Substitutions in a nanobody against ciliary neurotrophic factor

The surface this nanobody covers on ciliary neurotrophic factor from Otophysi is made of two helical stretches and the tip of the N-terminus. It mixes exposed hydrophobic side chains with charged ones, many of them basic. All structures and binding effects described here come from computation, and none is an experimental result.

Target sequence: MASKEKTVALARLLHEDCTQLLELYTTRETLPSNSVSGSQLVSIPPLTPQLSSTEKICFLHAALRACLHLMDKAITREDTMFPDIPEDEYIKQRKTVRDRLSHLVFSTERLLVGQKRFDAEVQQKYLDYI

Starting nanobody: DVQLQESGGGSVQAGGSLTLSCTASGLTYSDNSMGWYRQAPGKERELIATIYSRGSTYYKDSVQGRFIITRDNTGDNTKSTVTLQMNRLKPEDTAVYYCNTDNYKRRTETWGQGTRVTVSS

Computed backbone of the complex, before any changes:
Amino acid sequence: MASKEKTVALARLLHEDCTQLLELYTTRETLPSNSVSGSQLVSIPPLTPQLSSTEKICFLHAALRACLHLMDKAITREDTMFPDIPEDEYIKQRKTVRDRLSHLVFSTERLLVGQKRFDAEVQQKYLDYI
Amino acid sequence: DVQLQESGGGSVQAGGSLTLSCTASGLTYSDNSMGWYRQAPGKERELIATIYSRGSTYYKDSVQGRFIITRDNTGDNTKSTVTLQMNRLKPEDTAVYYCNTDNYKRRTETWGQGTRVTVSS
Repeated sequence: MASKEKTVALARLLHEDCTQLLELYTTRETLPSNSVSGSQLVSIPPLTPQLSSTEKICFLHAALRACLHLMDKAITREDTMFPDIPEDEYIKQRKTVRDRLSHLVFSTERLLVGQKRFDAEVQQKYLDYI
Repeated sequence: DVQLQESGGGSVQAGGSLTLSCTASGLTYSDNSMGWYRQAPGKERELIATIYSRGSTYYKDSVQGRFIITRDNTGDNTKSTVTLQMNRLKPEDTAVYYCNTDNYKRRTETWGQGTRVTVSS
């Protein structure tokens, strides 16, 4: 039995973890804490009232998988560029964010298990949007 | 396969305390969340507390400040034990309490058989 309540809690924890990771990253890189730059790397379709709950969850699941993929690529690049960095607060928090994101992907996927046949159609809508 | 063993249920007077315990065995590592749901008579099962793999917790508002979830992953890397300390119990806490675990790397979810808690006024 999947729980929307557990999934929402994971999302809130992920948000908090990402906020802390950003703070650690900007401190480590000596950047202003409110530094905002560049294009959005993952497109998230508007979650309008016209979308069914299933469609909203599917779009979010697809976006979260894309974020996890990019996170894994970023982690790999950092580890390649700096292979002997000791495990400090930034590295620990990066791990926490990656694990939480992976858990959220799993949790949203479980919400979809009872919604047969919609995954392919709605996933195609997301791919068409981006 | 993961096995869950629950214990610690029973009857208590309002204002009292109980401690529930759940041991998950058959895990190959500790990358999971463990938590407690409850189901009161005539109601749907509801999530009340979760502890995630890195120690962050979630509590339903109705138990926040009264219930404390903790987790021990020490010793055997194939076992994890979670406890739920339930304080200042109220009659509305009467329910069957179920232990649950998510292992997101194995993509599995497992439920305990449940343990009954009765709180008398």

Residues are numbered sequentially along each chain, not by an antibody numbering scheme. In the starting model, the binder's CDR2 lies across target Ala9, Leu10 and Leu13 and reaches the second helical stretch between Lys95 and His103. CDR3 meets target Lys6 and the segment from Ser102 to Arg110, while framework residues cover target Met1, Ser3 and Lys6. Each round makes one substitution in the parent sequence, meaning the best design so far, and is judged against it.

Round 1. R107F, in CDR3, underperforms the parent sequence in silico. Binder Arg107 lies against target Phe106 and forms a salt bridge with target Glu109. Phenylalanine could offer a nonpolar contact but cannot pair with the carboxylate, which may account for the loss. The variant has no reliable pose, so its contacts are unknown, and it is dropped.

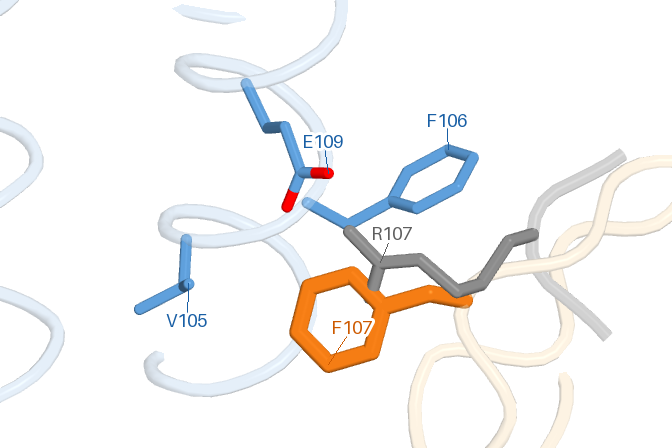
R107F beside target Val105, Phe106 and Glu109, with the old side chain in gray, the new one in orange and target residues in blue. Only one of the repeated predictions is pictured each time, with dashes for its possible hydrogen bonds; the discussion ignores those that don't recur across predictions.

Round 2. Y104R, also in CDR3, brings a large predicted loss. The ring of binder Tyr104 rests on target Ser102, His103 and Phe106, and the model cannot place the arginine variant with confidence. A flexible, charged side chain is probably a poor replacement for a flat ring on this partly aromatic patch. Tyr104 stays.

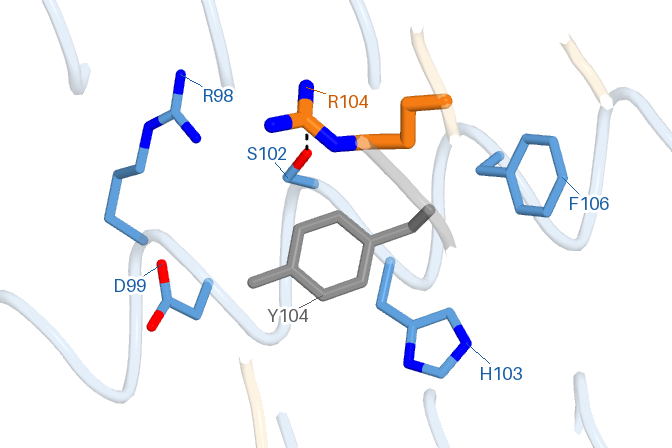
Y104R with target Arg98, Asp99, Ser102, His103 and Phe106.

Round 3. With Y58K in CDR2, predicted affinity falls sharply. Binder Tyr58 covers target Ala9, whose small methyl side chain leaves room for a ring to lie close to the helix. Lysine offers less flat surface and adds a charge, either of which could matter. No dependable pose emerges, and the tyrosine is kept.

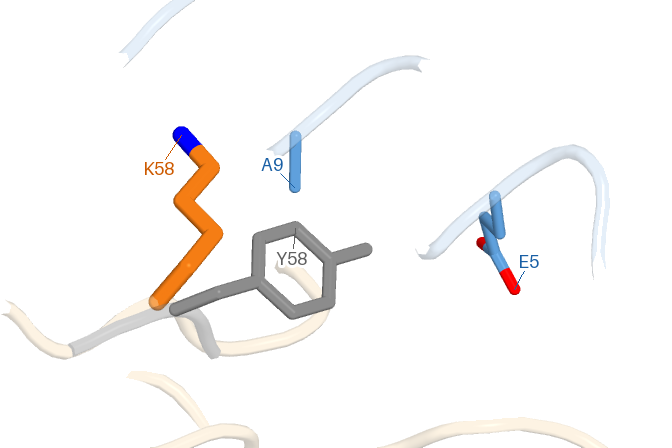
Y58K, laid onto the earlier design's pose, near target Glu5 and Ala9.

Round 4. The calculation disfavors S56Y, another CDR2 substitution. Binder Ser56 touches target Leu13 and hydrogen-bonds to target Arg100. Tyrosine carries its hydroxyl much farther from the backbone, but without a trustworthy pose there is no telling what becomes of either contact. The parent sequence is unchanged.

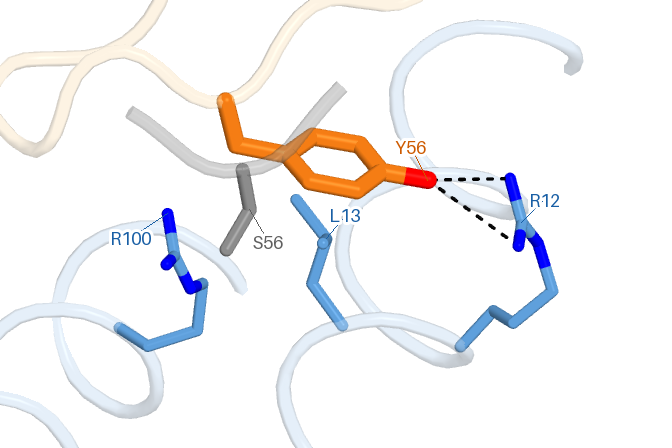
S56Y among target Arg12, Leu13 and Arg100.

Round 5. Y58R is expected to hurt binding badly. As with lysine, the ring over target Ala9 is removed and the binder's placement becomes uncertain. Two long cations now give the same result, suggesting that this position needs the ring, tolerates positive charge poorly, or both. The substitution is discarded.

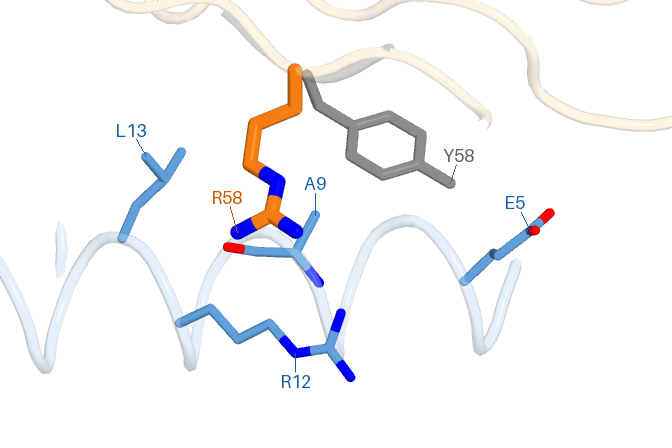
Y58R, superimposed on the earlier design's pose, with target Glu5, Ala9, Arg12 and Leu13.

Round 6. D102Y, in CDR3, underperforms by a wide margin in silico. Binder Asp102 forms salt bridges with target Lys6 and Arg110 and touches Phe106, linking both helical stretches. Tyrosine removes the charge and adds considerable bulk, and no convincing pose is found. A compact acid seems better suited to this basic spot, and Asp102 remains.

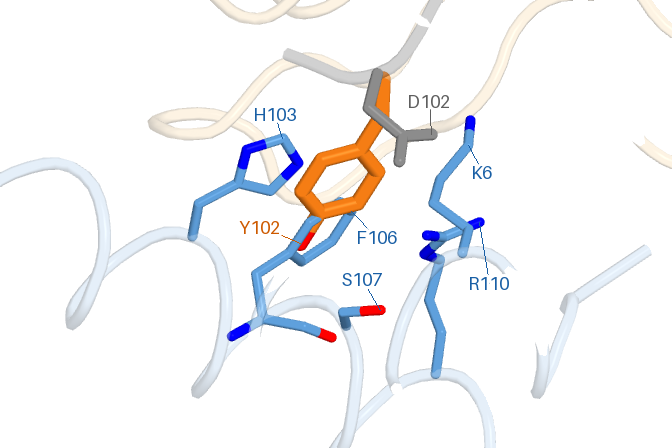
D102Y, placed on the earlier design's pose, with target Lys6, His103, Phe106, Ser107 and Arg110.

Round 7. T108E leaves predicted affinity about where it was. Binder Thr108, in CDR3, only grazes target Phe106, and glutamate does the same. The new charge finds no partner, as might be expected at the margin of the interface. It is not carried forward.

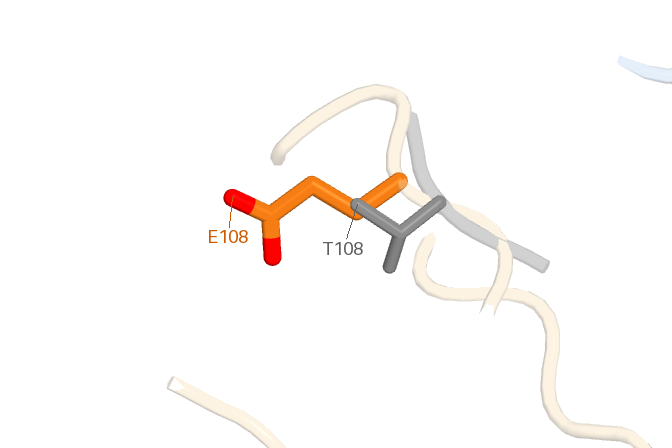
T108E, with no target residue close enough to be drawn.

Round 8. S53P, in CDR2, yields a large predicted gain. Binder Ser53 has no stable contact with the target, whereas Pro53 sits against target His103 and its backbone hydrogen-bonds to target Arg100. Proline restricts the backbone and may hold the loop in a shape that suits both contacts. Elsewhere, binder Tyr52 loses its contact with target His103, and binder Tyr104 comes away from target Ser102. The S53P variant becomes the parent sequence.

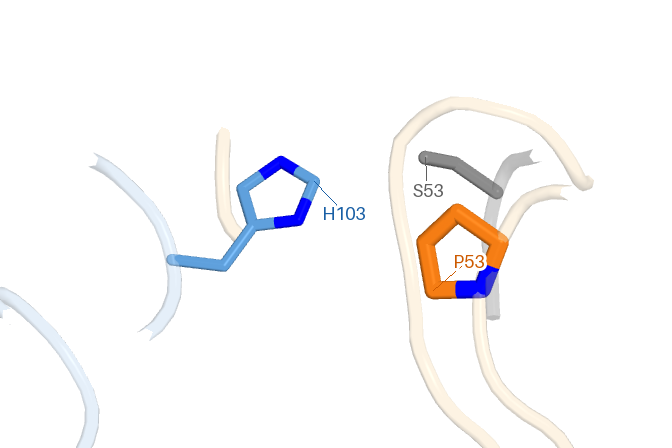
S53P next to target His103.

Round 9. S56W is strongly disfavored by the calculation. In the new parent sequence, binder Ser56 still touches target Leu13, while the tryptophan variant cannot be positioned reliably. The indole may be hard to accommodate here, though there is no pose to confirm that. Serine is retained.

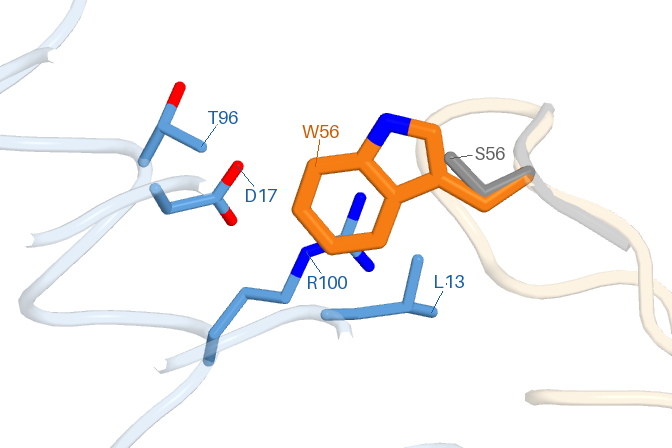
S56W, laid onto the earlier design's pose, with target Leu13, Asp17, Thr96 and Arg100.

Round 10. S56D performs on a par with the parent sequence in silico. Aspartate keeps the contact with target Leu13 and adds a salt bridge to target Arg100, but the backbone bond from binder Pro53 to that arginine disappears. Binder Ser33 replaces Asn100 as a hydrogen-bond partner of target Lys6, and binder Tyr104 regains target Ser102. Binder Arg45 leaves target Met1, and binder Lys105 approaches the like-charged target Lys95. These changes plausibly cancel out, and Ser56 stays.

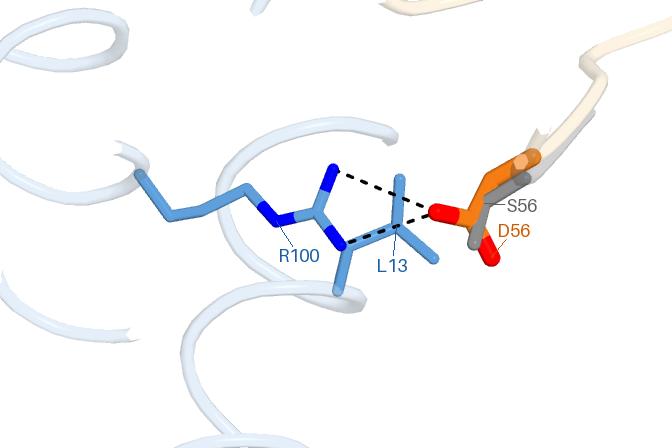
S56D with target Leu13 and Arg100.

Round 11. R107F, now made alongside Pro53, produces a steep predicted loss. Binder Arg107 still contacts target Phe106 and pairs with target Glu109 in this parent sequence, and the variant again lacks a credible pose. Losing the charge pair remains a likely cause, so the arginine is kept.

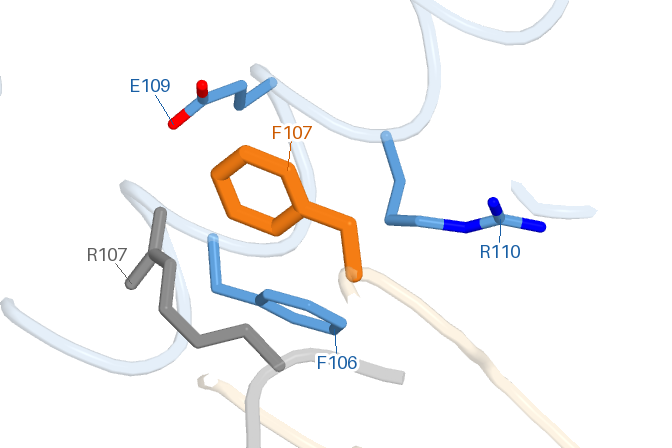
R107F near target Phe106, Glu109 and Arg110.

Round 12. Predicted affinity falls a long way with S56T. Threonine adds just a methyl group to the binder serine that touches target Leu13, yet the model no longer settles on a pose. Branching next to the backbone might disturb the loop, but the contacts do not explain so large an effect. It is not adopted.

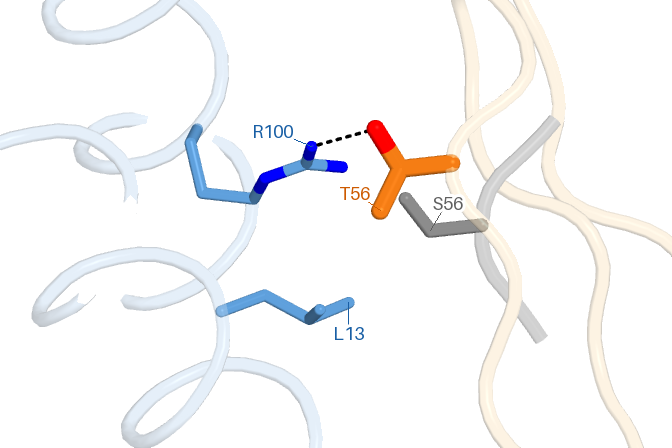
S56T beside target Leu13 and Arg100.

Round 13. S56H is expected neither to help nor to hurt. Histidine contacts target Leu13 just as serine does. Since histidine and aspartate are tolerated while threonine, tyrosine and tryptophan are not, size alone cannot explain the behavior of binder position 56. The parent sequence keeps its serine.

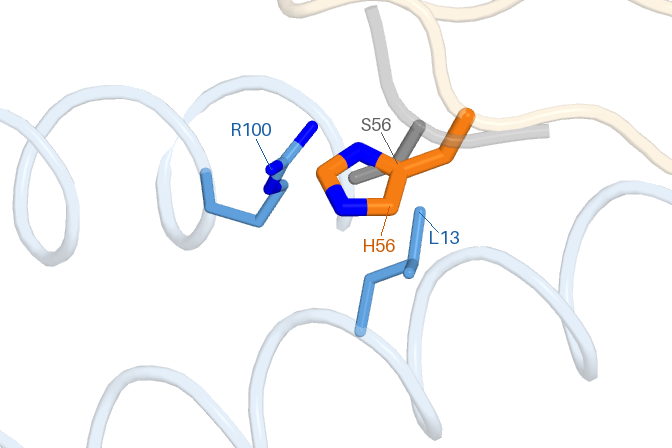
S56H with target Leu13 and Arg100.

Round 14. Y52K, in CDR2, falls far below the parent sequence in silico. Binder Tyr52 lies across target Lys6, Ala9, Leu10 and Leu13 and hydrogen-bonds to the Lys6 backbone. Lysine would put a positive charge on a largely hydrophobic patch flanked by basic residues, a probable reason for the loss. Its pose is unresolved, and it is set aside.

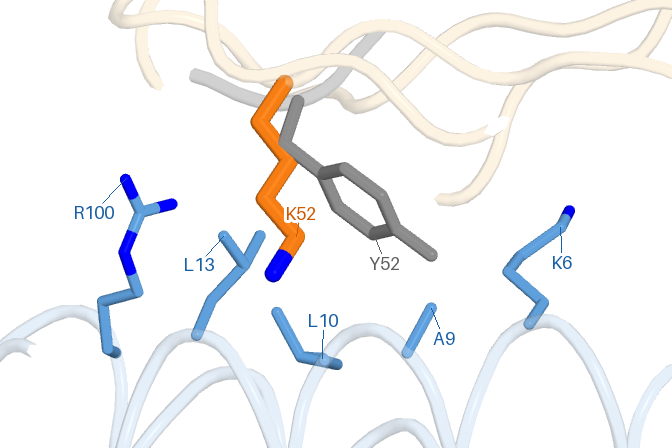
Y52K, superimposed on the earlier design's pose, with target Lys6, Ala9, Leu10, Leu13 and Arg100.

Round 15. For D102E the prediction is a large loss. In this parent sequence, binder Asp102 pairs with target Lys6 and touches Phe106; glutamate keeps both contacts and also reaches target Arg110. Binder Tyr52 and Tyr104 recover target His103 and Ser102, respectively. However, binder Pro53 loses its bond to target Arg100, and Ser33 displaces binder Asn100 at target Lys6. The longer acid may shift the binder unfavorably, but similar shifts accompany the neutral S56D, so the contacts leave the result largely unexplained. Asp102 is retained.

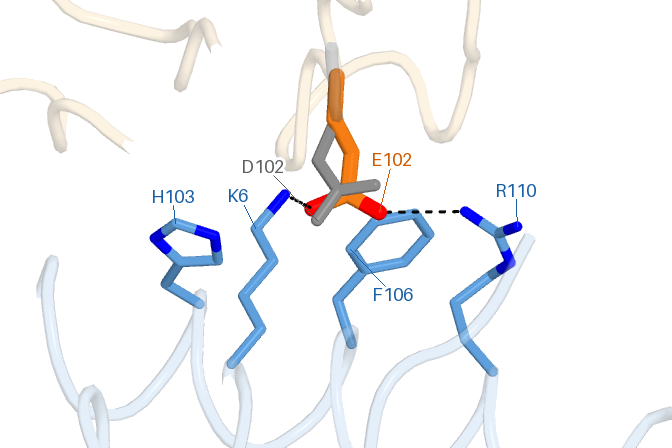
D102E among target Lys6, His103, Phe106 and Arg110.

Round 16. P53N is expected to hurt substantially. Asparagine only brushes target Asp99 and Arg100, giving up proline's backbone bond to Arg100 and its contact with target His103. Binder Tyr52 moves off target Lys6 and onto His103, binder Asn100 also loses Lys6, and binder Tyr104 picks up target Asp99. Serine and asparagine both trail proline by a wide margin, which supports a role for its rigid ring. Pro53 stays.

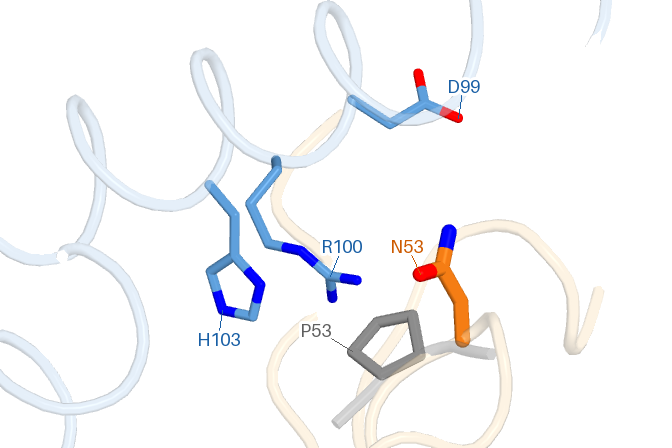
P53N with target Asp99, Arg100 and His103.

Round 17. Predicted affinity rises with Y52F. Removing the hydroxyl costs the hydrogen bond to the backbone of target Lys6, but the ring still covers target Lys6, Ala9, Leu10 and Leu13. In CDR3, binder Asp102 gains a hydrogen bond to target His103, and binder Tyr104 adds contacts with target Asp99 and Ser102. Together with Y52K, this suggests that the patch wants a nonpolar ring, and that dropping the hydroxyl may let the binder seat better. Phe52 joins Pro53 in the parent sequence.

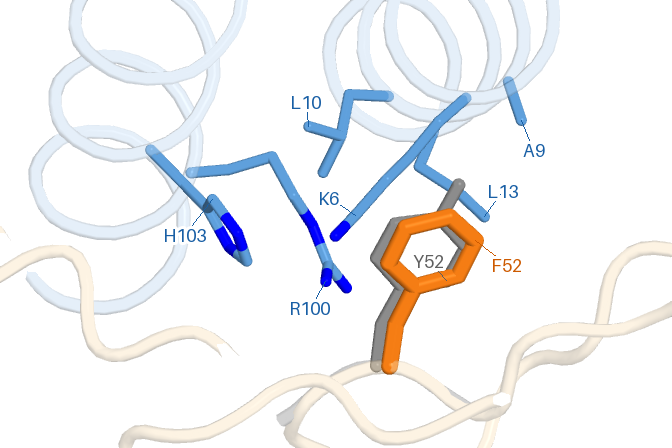
Y52F with target Lys6, Ala9, Leu10, Leu13, Arg100 and His103.

Round 18. R107F, made with Phe52 and Pro53 in place, is disfavored by the calculation. This time a pose is available: the phenylalanine lies against target Phe106 and Glu109, but the salt bridge is gone. Binder Tyr37, Asp102 and Tyr104 also lose their contacts with target Ser3, His103 and Asp99, respectively. In all three backgrounds, the ring appears unable to make up for the charge pair, and Arg107 stays.

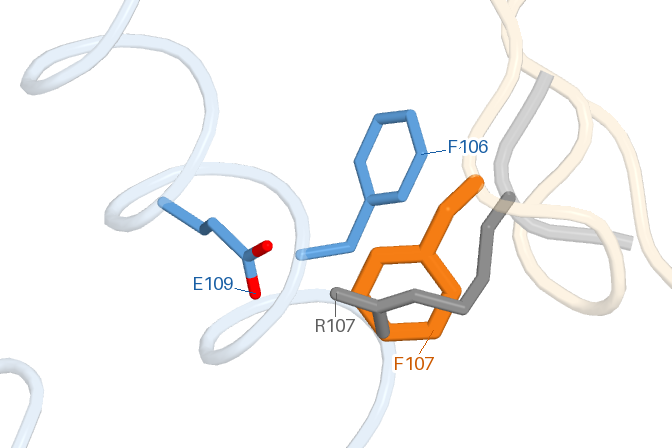
R107F against target Phe106 and Glu109.

The best design is the one from round 17, carrying Y52F and S53P. It far outperforms the starting nanobody in silico, although its modelled interface is only moderately confident.

Final nanobody: DVQLQESGGGSVQAGGSLTLSCTASGLTYSDNSMGWYRQAPGKERELIATIFPRGSTYYKDSVQGRFIITRDNTGDNTKSTVTLQMNRLKPEDTAVYYCNTDNYKRRTETWGQGTRVTVSS

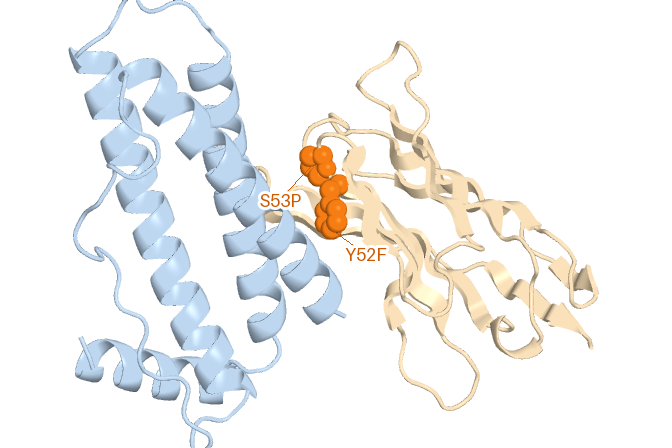
The whole final complex, with the target in pale blue, the binder in pale orange and the side chains that differ from the start as orange spheres.

On this target, the predictions favor a nonpolar aromatic ring at binder position 52, over target Lys6, Ala9, Leu10 and Leu13, followed by proline at 53, against target His103 and Arg100. They favor keeping binder Tyr58 over target Glu5 and Ala9, and binder Tyr104 along target Asp99, Ser102, His103 and Phe106. Among the charged positions, they prefer a short acid at binder 102, for target Lys6 and His103, and arginine at binder 107, for target Phe106 and Glu109. Binder Glu109 pairs with target Arg110 and the framework covers the target's N-terminus, but these contacts are not tested by substitution.

Binder position 56 accepts serine, aspartate or histidine, and glutamate at the peripheral position 108 makes little predicted difference. The calculations argue against replacing the interface rings with lysine or arginine, trading the charged residues at 102 and 107 for aromatics, or putting threonine, tyrosine or tryptophan at 56. They also argue against lengthening Asp102 to glutamate, even though it adds a salt bridge.